The target is the Photosystem II 11 kDa protein from Mesangiospermae, possibly a single domain of it, and the binder is a 64-residue minibinder.

Target sequence: MISEPVKAVDKADDNQQDDSVLGPIKSLFDPNEKTKSGKVLPKAYLKSAREVLKTLRESLKEDPQDMSKFRRTADAAKESIRDYLSNWRGQQAVTKEESYVKLEEVFRSLARFYSKAGPSASLSDEVKSEILHDLDVVEEYL

Starting design: MTEAERQLWRELMAAVREAKRRGVSPSEELERIAERFRKSGKVSPSVIEWPVFFAQLLWEFDSD

Structure prediction before any mutation:
Amino acid sequence: MISEPVKAVDKADDNQQDDSVLGPIKSLFDPNEKTKSGKVLPKAYLKSAREVLKTLRESLKEDPQDMSKFRRTADAAKESIRDYLSNWRGQQAVTKEESYVKLEEVFRSLARFYSKAGPSASLSDEVKSEILHDLDVVEEYL
Amino acid sequence: MTEAERQLWRELMAAVREAKRRGVSPSEELERIAERFRKSGKVSPSVIEWPVFFAQLLWEFDSD
Repeated sequence: MISEPVKAVDKADDNQQDDSVLGPIKSLFDPNEKTKSGKVLPKAYLKSAREVLKTLRESLKEDPQDMSKFRRTADAAKESIRDYLSNWRGQQAVTKEESYVKLEEVFRSLARFYSKAGPSASLSDEVKSEILHDLDVVEEYL
Repeated sequence: MTEAERQLWRELMAAVREAKRRGVSPSEELERIAERFRKSGKVSPSVIEWPVFFAQLLWEFDSD
């Protein structure tokens, strides 16, 4: 009779068995905020999403003929979007929220426009209006 | 857009297309491309960062 090798690979996660390290100390501080729509969401998420709205609106409203001001506001939008995605993309706490889904649609619209027009192109009035409308929708859920 | 800027964009887009074909993030290849162009001096650093950012967005959010 040939004995079988041990399969202990899945039991290796027991090295993380001190789940008290992963459990939040929720009774000490409430990191959440109730939104205008009545939903409870992480304060850090709401702050980050609102910053994206603010900076992107400012960038979209600038006259592209004023390249100094446009570049400054576009850089702020880039930083806020990068920070937002770094912290919140794929996070289960927010991935089903209306604000999250709509912001992804906004980022997709930006990506598709620039892939066709090149990185230095100005947004068309049509795409700009669509994005601004979507940002208004996002704000309803923040 | 200068000839060097056009070549940068072409290379970034090729990297995104290849990453989509393979199902693997292009982030390391995009950064290698960006660094090569920074070292060449033919494209201003500020002009490099936006195309790289948009290439990353295209990977993340373009559904085709």

All structures here are computed, and each change in binding reflects how a prediction model rates the interface, with nothing measured.

The starting design, which is the first template, lays its third helix across a mostly helical face of the target. Along that helix, binder W50 meets target A74 and K78, F53 rests on target K78 and I81, F54 lies against target Y114 and P119, and L58 covers target A111 and S115. At the far end, binder E60 forms a salt bridge with target R89, and F61 sits among target L85, E104, F107 and R108. Binder M1, W9 and P51 also gather around P119, which lies in a target loop.

## Variant 1: F53L

Seemingly, the F53L variant's predicted affinity for the target is about the same as the template's. Leucine touches target K78 and I81 as phenylalanine does, so an aromatic ring does not appear essential at this point on helix 3.

The pose shifts, however. Binder E31 gains a salt bridge to target K78 and M1 reaches target S120, while binder R38 comes near the like charge of target R71. Binder W50 and E60 lose their packing against target A74 and R89, respectively. These changes may offset one another, and the template keeps F53.

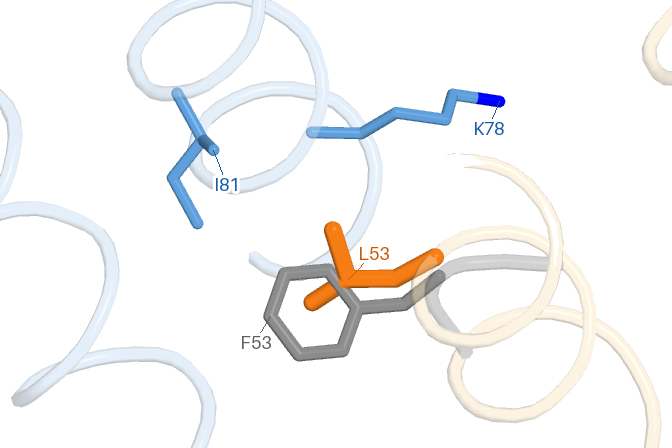
F53L beside target K78 and I81, with the old binder laid onto the new pose, the old side chain in gray, the new one in orange and target residues in blue. Only one of the repeated predictions is pictured each time, with dashes for its possible hydrogen bonds; the description keeps to bonds found in a majority of the models.

## Variant 2: F53K

The F53K swap compromises predicted affinity for the target. Phenylalanine lies against target K78 and I81, but with lysine the model cannot place the binder reliably. A positive charge would plausibly be unwelcome between another lysine and a nonpolar isoleucine. The swap is dropped.

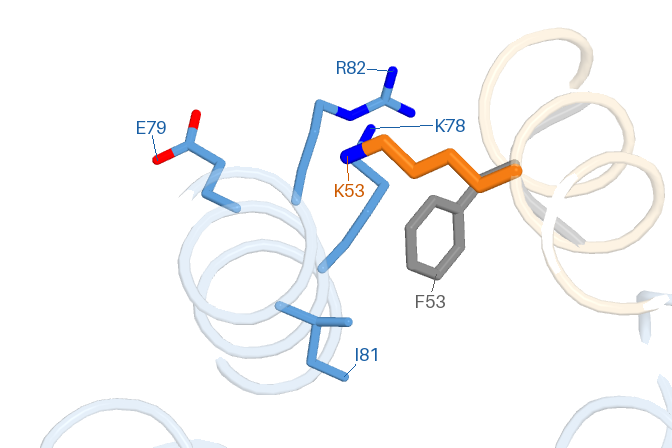
F53K laid onto the earlier design's pose, with target K78, E79, I81 and R82.

## Variant 3: F53E

After F53E, the computed affinity for the target is lower. Glutamate could in principle pair with target K78, yet no dependable pose emerges. Since neither charge is tolerated, the original contact probably depends on nonpolar packing against I81 and the hydrocarbon stem of K78. F53 stays.

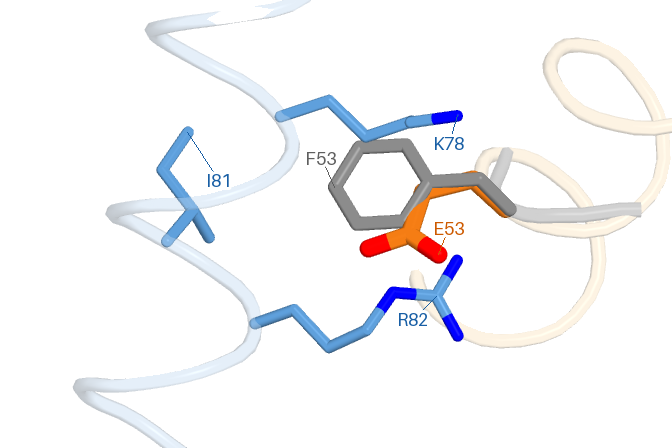
F53E superimposed on the earlier design's pose, near target K78, I81 and R82.

## Variant 4: F53Y

As a result of F53Y, modelled affinity toward the target is lost relative to the template. Tyrosine adds only a hydroxyl to the ring that meets target K78 and I81, but the binder's placement becomes uncertain. The hydroxyl may lack room or a hydrogen-bond partner, although there are no trustworthy new contacts to confirm this. The template is unchanged.

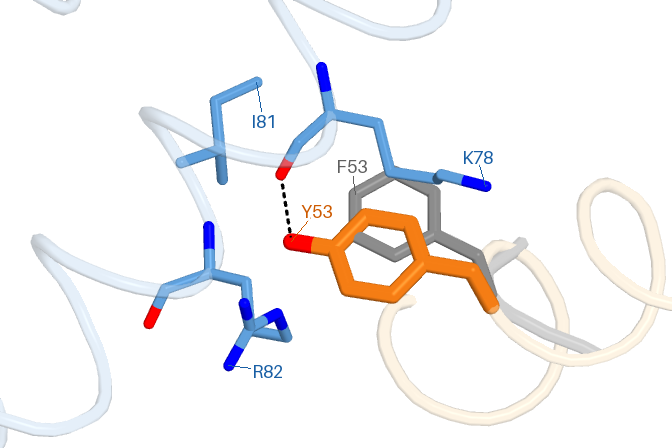
F53Y with target K78, I81 and R82.

## Variant 5: W9Y and F53D

Per the model, binding after W9Y and F53D moves downward relative to the template. Beforehand, W9 on binder helix 1 touches target P119 and F53 touches target K78 and I81. Afterward, the model settles on no convincing arrangement. Aspartate fits the pattern of charged residues faring poorly at position 53, but the smaller ring at position 9 could also contribute. Their effects cannot be separated, and neither swap is kept.

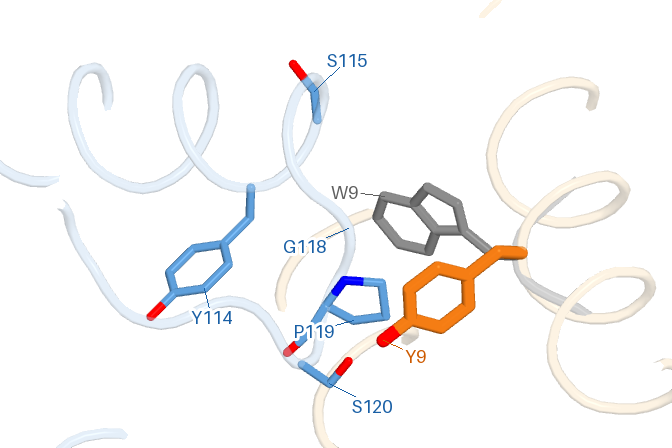
W9Y laid onto the earlier design's pose, with target Y114, S115, G118, P119 and S120.

## Variant 6: D62E

The D62E variant's predicted affinity seems about level with the template's. Position 62 lies in the loop after binder helix 3, where aspartate only grazes target R112. Glutamate carries the same charge one carbon farther and comes to rest against that arginine, though without a salt bridge. The extra contact brings no evident benefit, so D62 stays in the template.

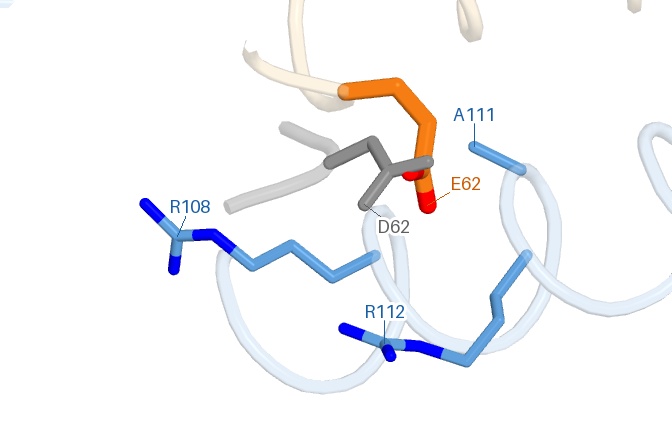
D62E beside target R108, A111 and R112.

## Variant 7: F54L

The F54L swap greatly boosts predicted affinity for the target. In the middle of helix 3, leucine keeps the same partners as phenylalanine, target Y114 and P119. The visible change is one turn away, where binder W50 leaves target A74, settles against P119 and hydrogen-bonds to its backbone.

A reasonable inference is that the smaller side chain preserves the nonpolar contact while letting the tryptophan approach the target loop. A swap can thus matter through its neighbors even when its own partners stay the same. This variant becomes the template.

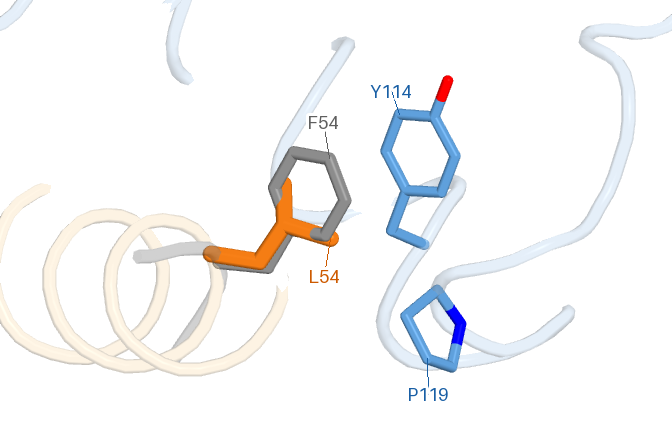
F54L against target Y114 and P119.

## Variant 8: F61R

After F61R, the expected affinity for the target is far lower. In the template, F61 at the end of helix 3 contacts target L85, R89, E104, F107 and R108, and its backbone hydrogen-bonds to R108. With arginine, the model finds no reliable pose. The swap likely removes a ring suited to L85 and F107 while bringing positive charge near the target's arginines, and nearby E104 apparently cannot compensate. F61 is retained.

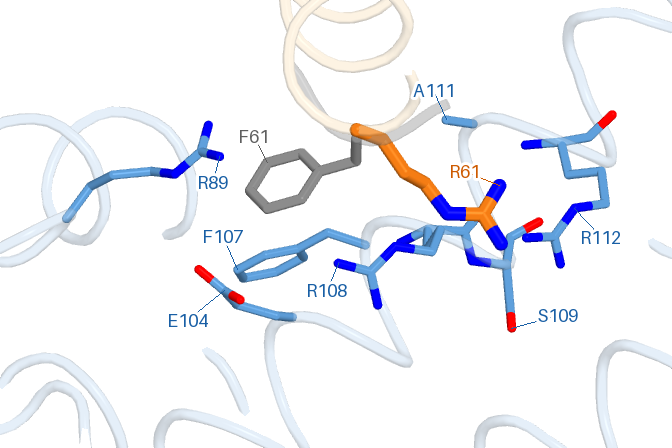
F61R placed on the earlier design's pose, among target R89, E104, F107, R108, S109, A111 and R112.

## Variant 9: E60Y and D62W

As a result of E60Y and D62W, predicted affinity toward the target is gained. Position 60 gives up its salt bridge and backbone hydrogen bond to target R89, and the tyrosine lies against both R89 and L85. In the binder's adjoining loop, D62 only skims target A111, R112 and S115, whereas tryptophan presses against S115 and hydrogen-bonds to it.

Elsewhere, binder Q56 gains a hydrogen bond to target R82, and F61 loses its contact with target R89 and its backbone bond to R108. The added aromatic surface may outweigh the lost polar interactions, but neither swap can be credited alone. Both enter the template.

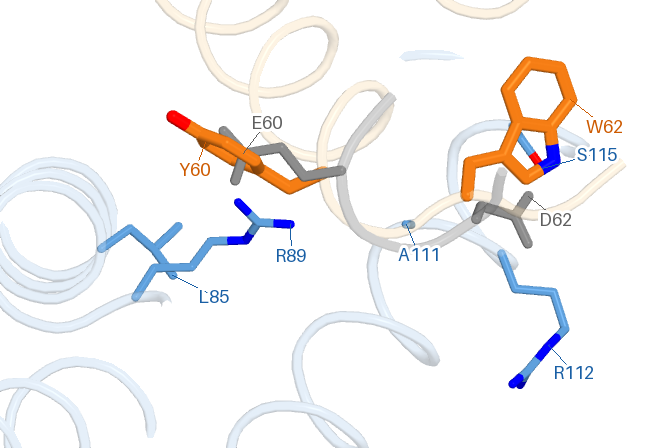
E60Y and D62W with target L85, R89, A111, R112 and S115.

## Variant 10: L54Y

Per the model, L54Y moves binding downward from the template. Tyrosine still meets target Y114 and P119, but binder W50 loses its contacts with both, including the hydrogen bond to the P119 backbone. W50 turns instead to target A74 and hydrogen-bonds to D75. With either phenylalanine or tyrosine at position 54, then, W50 sits away from the loop, which supports the idea that a ring here crowds it out. L54 stays.

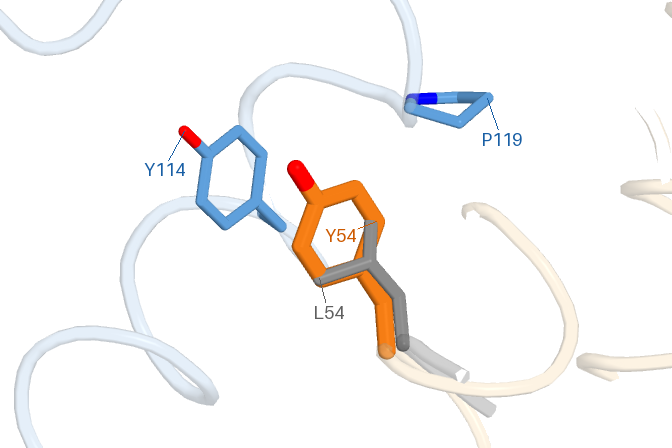
L54Y against target Y114 and P119.

## Variant 11: E49V

Seemingly, the E49V variant's computed affinity is lower than the template's. Early in helix 3, glutamate makes only glancing contact with target K78 and R82. Valine packs against K78, while binder W50 picks up target A74 and Q56 loses its hydrogen bond to target R82. An acidic residue may complement this basic patch even without a steady salt bridge, in a way that valine cannot. The template keeps E49.

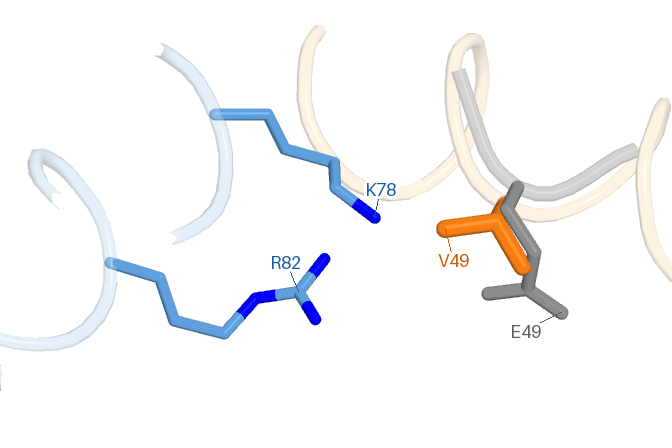
E49V near target K78 and R82.

## Variant 12: Y60K

The Y60K swap leaves predicted affinity for the target about where it is. Tyrosine touches target L85 and R89. Lysine lets go of L85 but stays against R89 and bonds to it through the binder backbone. Its flexible chain may allow packing while holding the like charges apart. A ring is evidently not required here, but with no gain, Y60 remains.

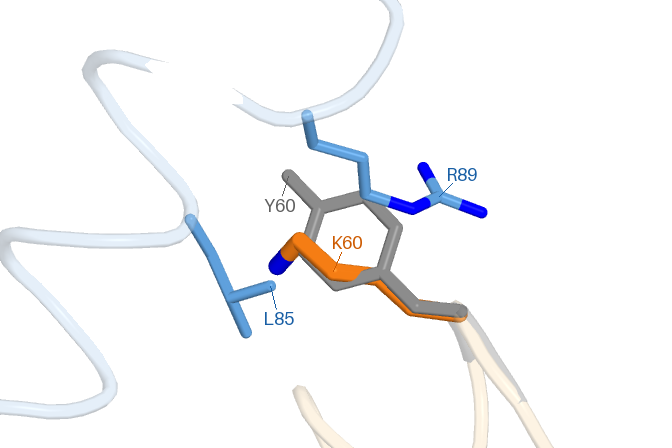
Y60K beside target L85 and R89.

## Variant 13: L58I

After L58I, the modelled affinity for the target is higher. Both isomers cover target A111 and S115 from helix 3, so the direct contacts do not explain the gain. Nearby, binder L57 gains packing against target A111 and W9 reaches target G118. Binder F53 and Q56 lose their contacts with target R82, and W62 no longer packs against target S115.

Isoleucine branches closer to the backbone, which may seat the helix a little differently over these small target residues. I58 is carried into the template.

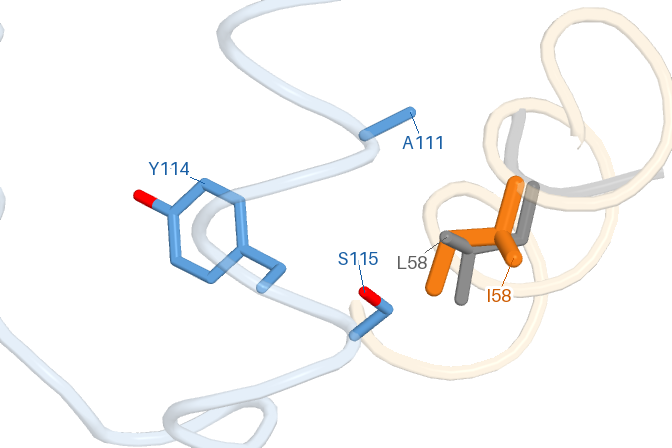
L58I with target A111, Y114 and S115.

## Variant 14: L57F and F61I

As a result of L57F and F61I, predicted affinity toward the target falls. Binder L57 touches target F107 and A111, and phenylalanine extends that reach to I81, L85 and L110. One turn along, I61 keeps target L85, F107 and R108, exchanges E104 for A111, and makes a backbone hydrogen bond to R89. Binder I58 also gains target Y114, and the Y60 backbone bonds to R89.

The broader contacts do not account for the decline. Moving the ring along the helix may spoil the fit, but either swap could be responsible, and both are dropped.

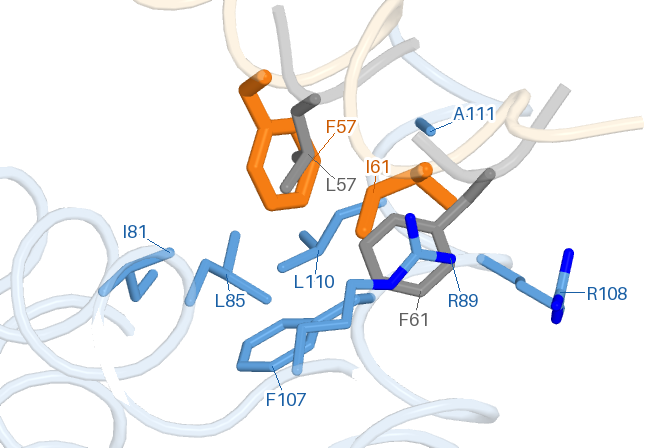
L57F and F61I among target I81, L85, R89, F107, R108, L110 and A111.

## Variant 15: Y60K on the I58 template

Per the model, binding after Y60K moves neither up nor down appreciably on the template that now carries I58. Lysine again gives up target L85, stays against R89 and adds a backbone hydrogen bond to it. This time binder F61 also gains target R89, while L57 loses target F107. The tolerance at position 60 holds in both backgrounds, and the template keeps tyrosine.

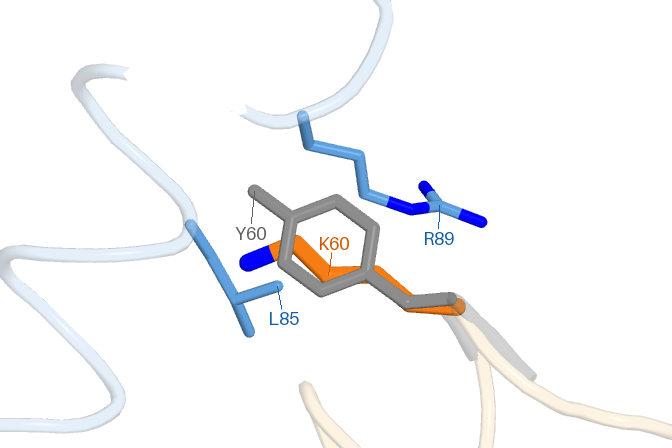
Y60K with target L85 and R89.

## Variant 16: F53V

The F53V variant's predicted affinity appears far lower than the template's. Valine still touches target K78 and I81, but the binder's hold on the target loop loosens. W50 loses its packing and hydrogen bond at P119 and shifts to target A74, while W9 loses G118. Binder E49 gains packing and a salt bridge with target K78, which does not make up the difference.

Leucine is tolerated here on the starting template, so valine may be too short, or branched too near the backbone, to support the helix in the same way. F53 stays.

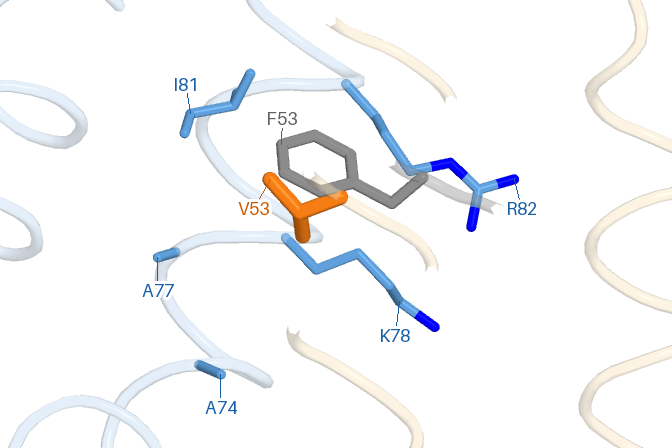
F53V with target A74, A77, K78, I81 and R82.

## Variant 17: K20R

The K20R swap spares predicted affinity for the target. Position 20 is on binder helix 1, and neither lysine nor arginine makes lasting contact with the target. Little change is expected when charge is conserved away from the interface, and K20 is retained.

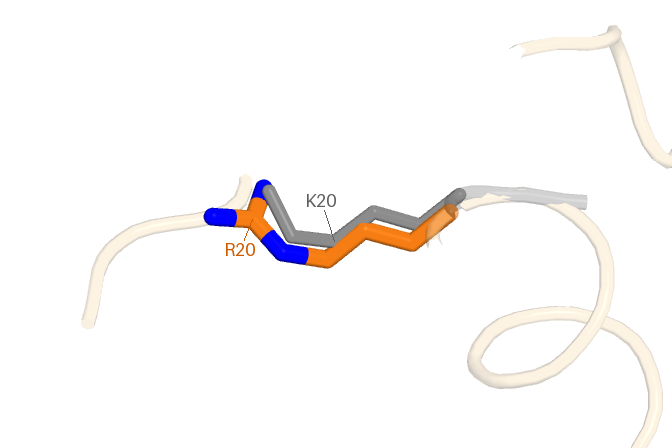
K20R, with no target residue close enough to be drawn.

## Variant 18: R10K

After R10K, the computed affinity for the target is about the same. Although its helix 1 neighbor W9 reaches the target loop, position 10 has no consistent target partner with either basic side chain. The template keeps R10.

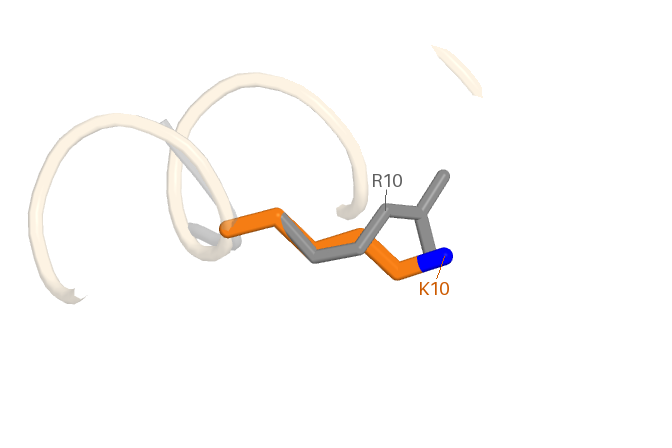
R10K, with no target residue near enough to appear.

## The resulting design

The best design is variant 13, which carries F54L, L58I, E60Y and D62W. Its predicted binding is far better than that of the starting design, and the model is confident in its interface.

Final sequence: MTEAERQLWRELMAAVREAKRRGVSPSEELERIAERFRKSGKVSPSVIEWPVFLAQLIWYFWSD

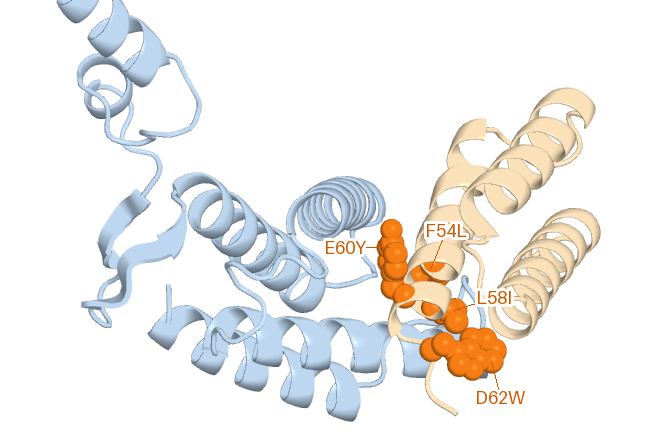
The whole final complex, with the target in pale blue, the binder in pale orange and the side chains that differ from the start as orange spheres.

## What the target wants from a binder

The predictions favor a largely nonpolar helix face, carried by binder positions 50, 53, 54, 57, 58 and 61, that spans the target's helices and holds its P119 loop. At the loop, they favor W50 lying against P119 and hydrogen-bonding to its backbone, with binder M1, W9 and P51 alongside. Leucine at position 54 appears to permit this arrangement. Position 53 suits a sizeable nonpolar side chain against target K78 and I81, either phenylalanine or, at least in the starting design, leucine. Over target A111 and S115, isoleucine is preferred to leucine at position 58, and near target F107 the favored pair is L57 with F61.

The edge of the interface looks more permissive. Y60 and W62 are favored together, although lysine serves about as well at 60 and W62 is not among the final design's main contacts. Glutamate is preferred to valine at 49, near target K78 and R82, while conservative swaps at 10 and 20 make little difference.

The predictions disfavor charged residues, tyrosine or valine at 53, phenylalanine or tyrosine at 54, arginine at 61, and the combination of F57 with I61. On this surface, they appear to reward side chains that fit and leave their neighbors well seated more than those that simply touch more of the target.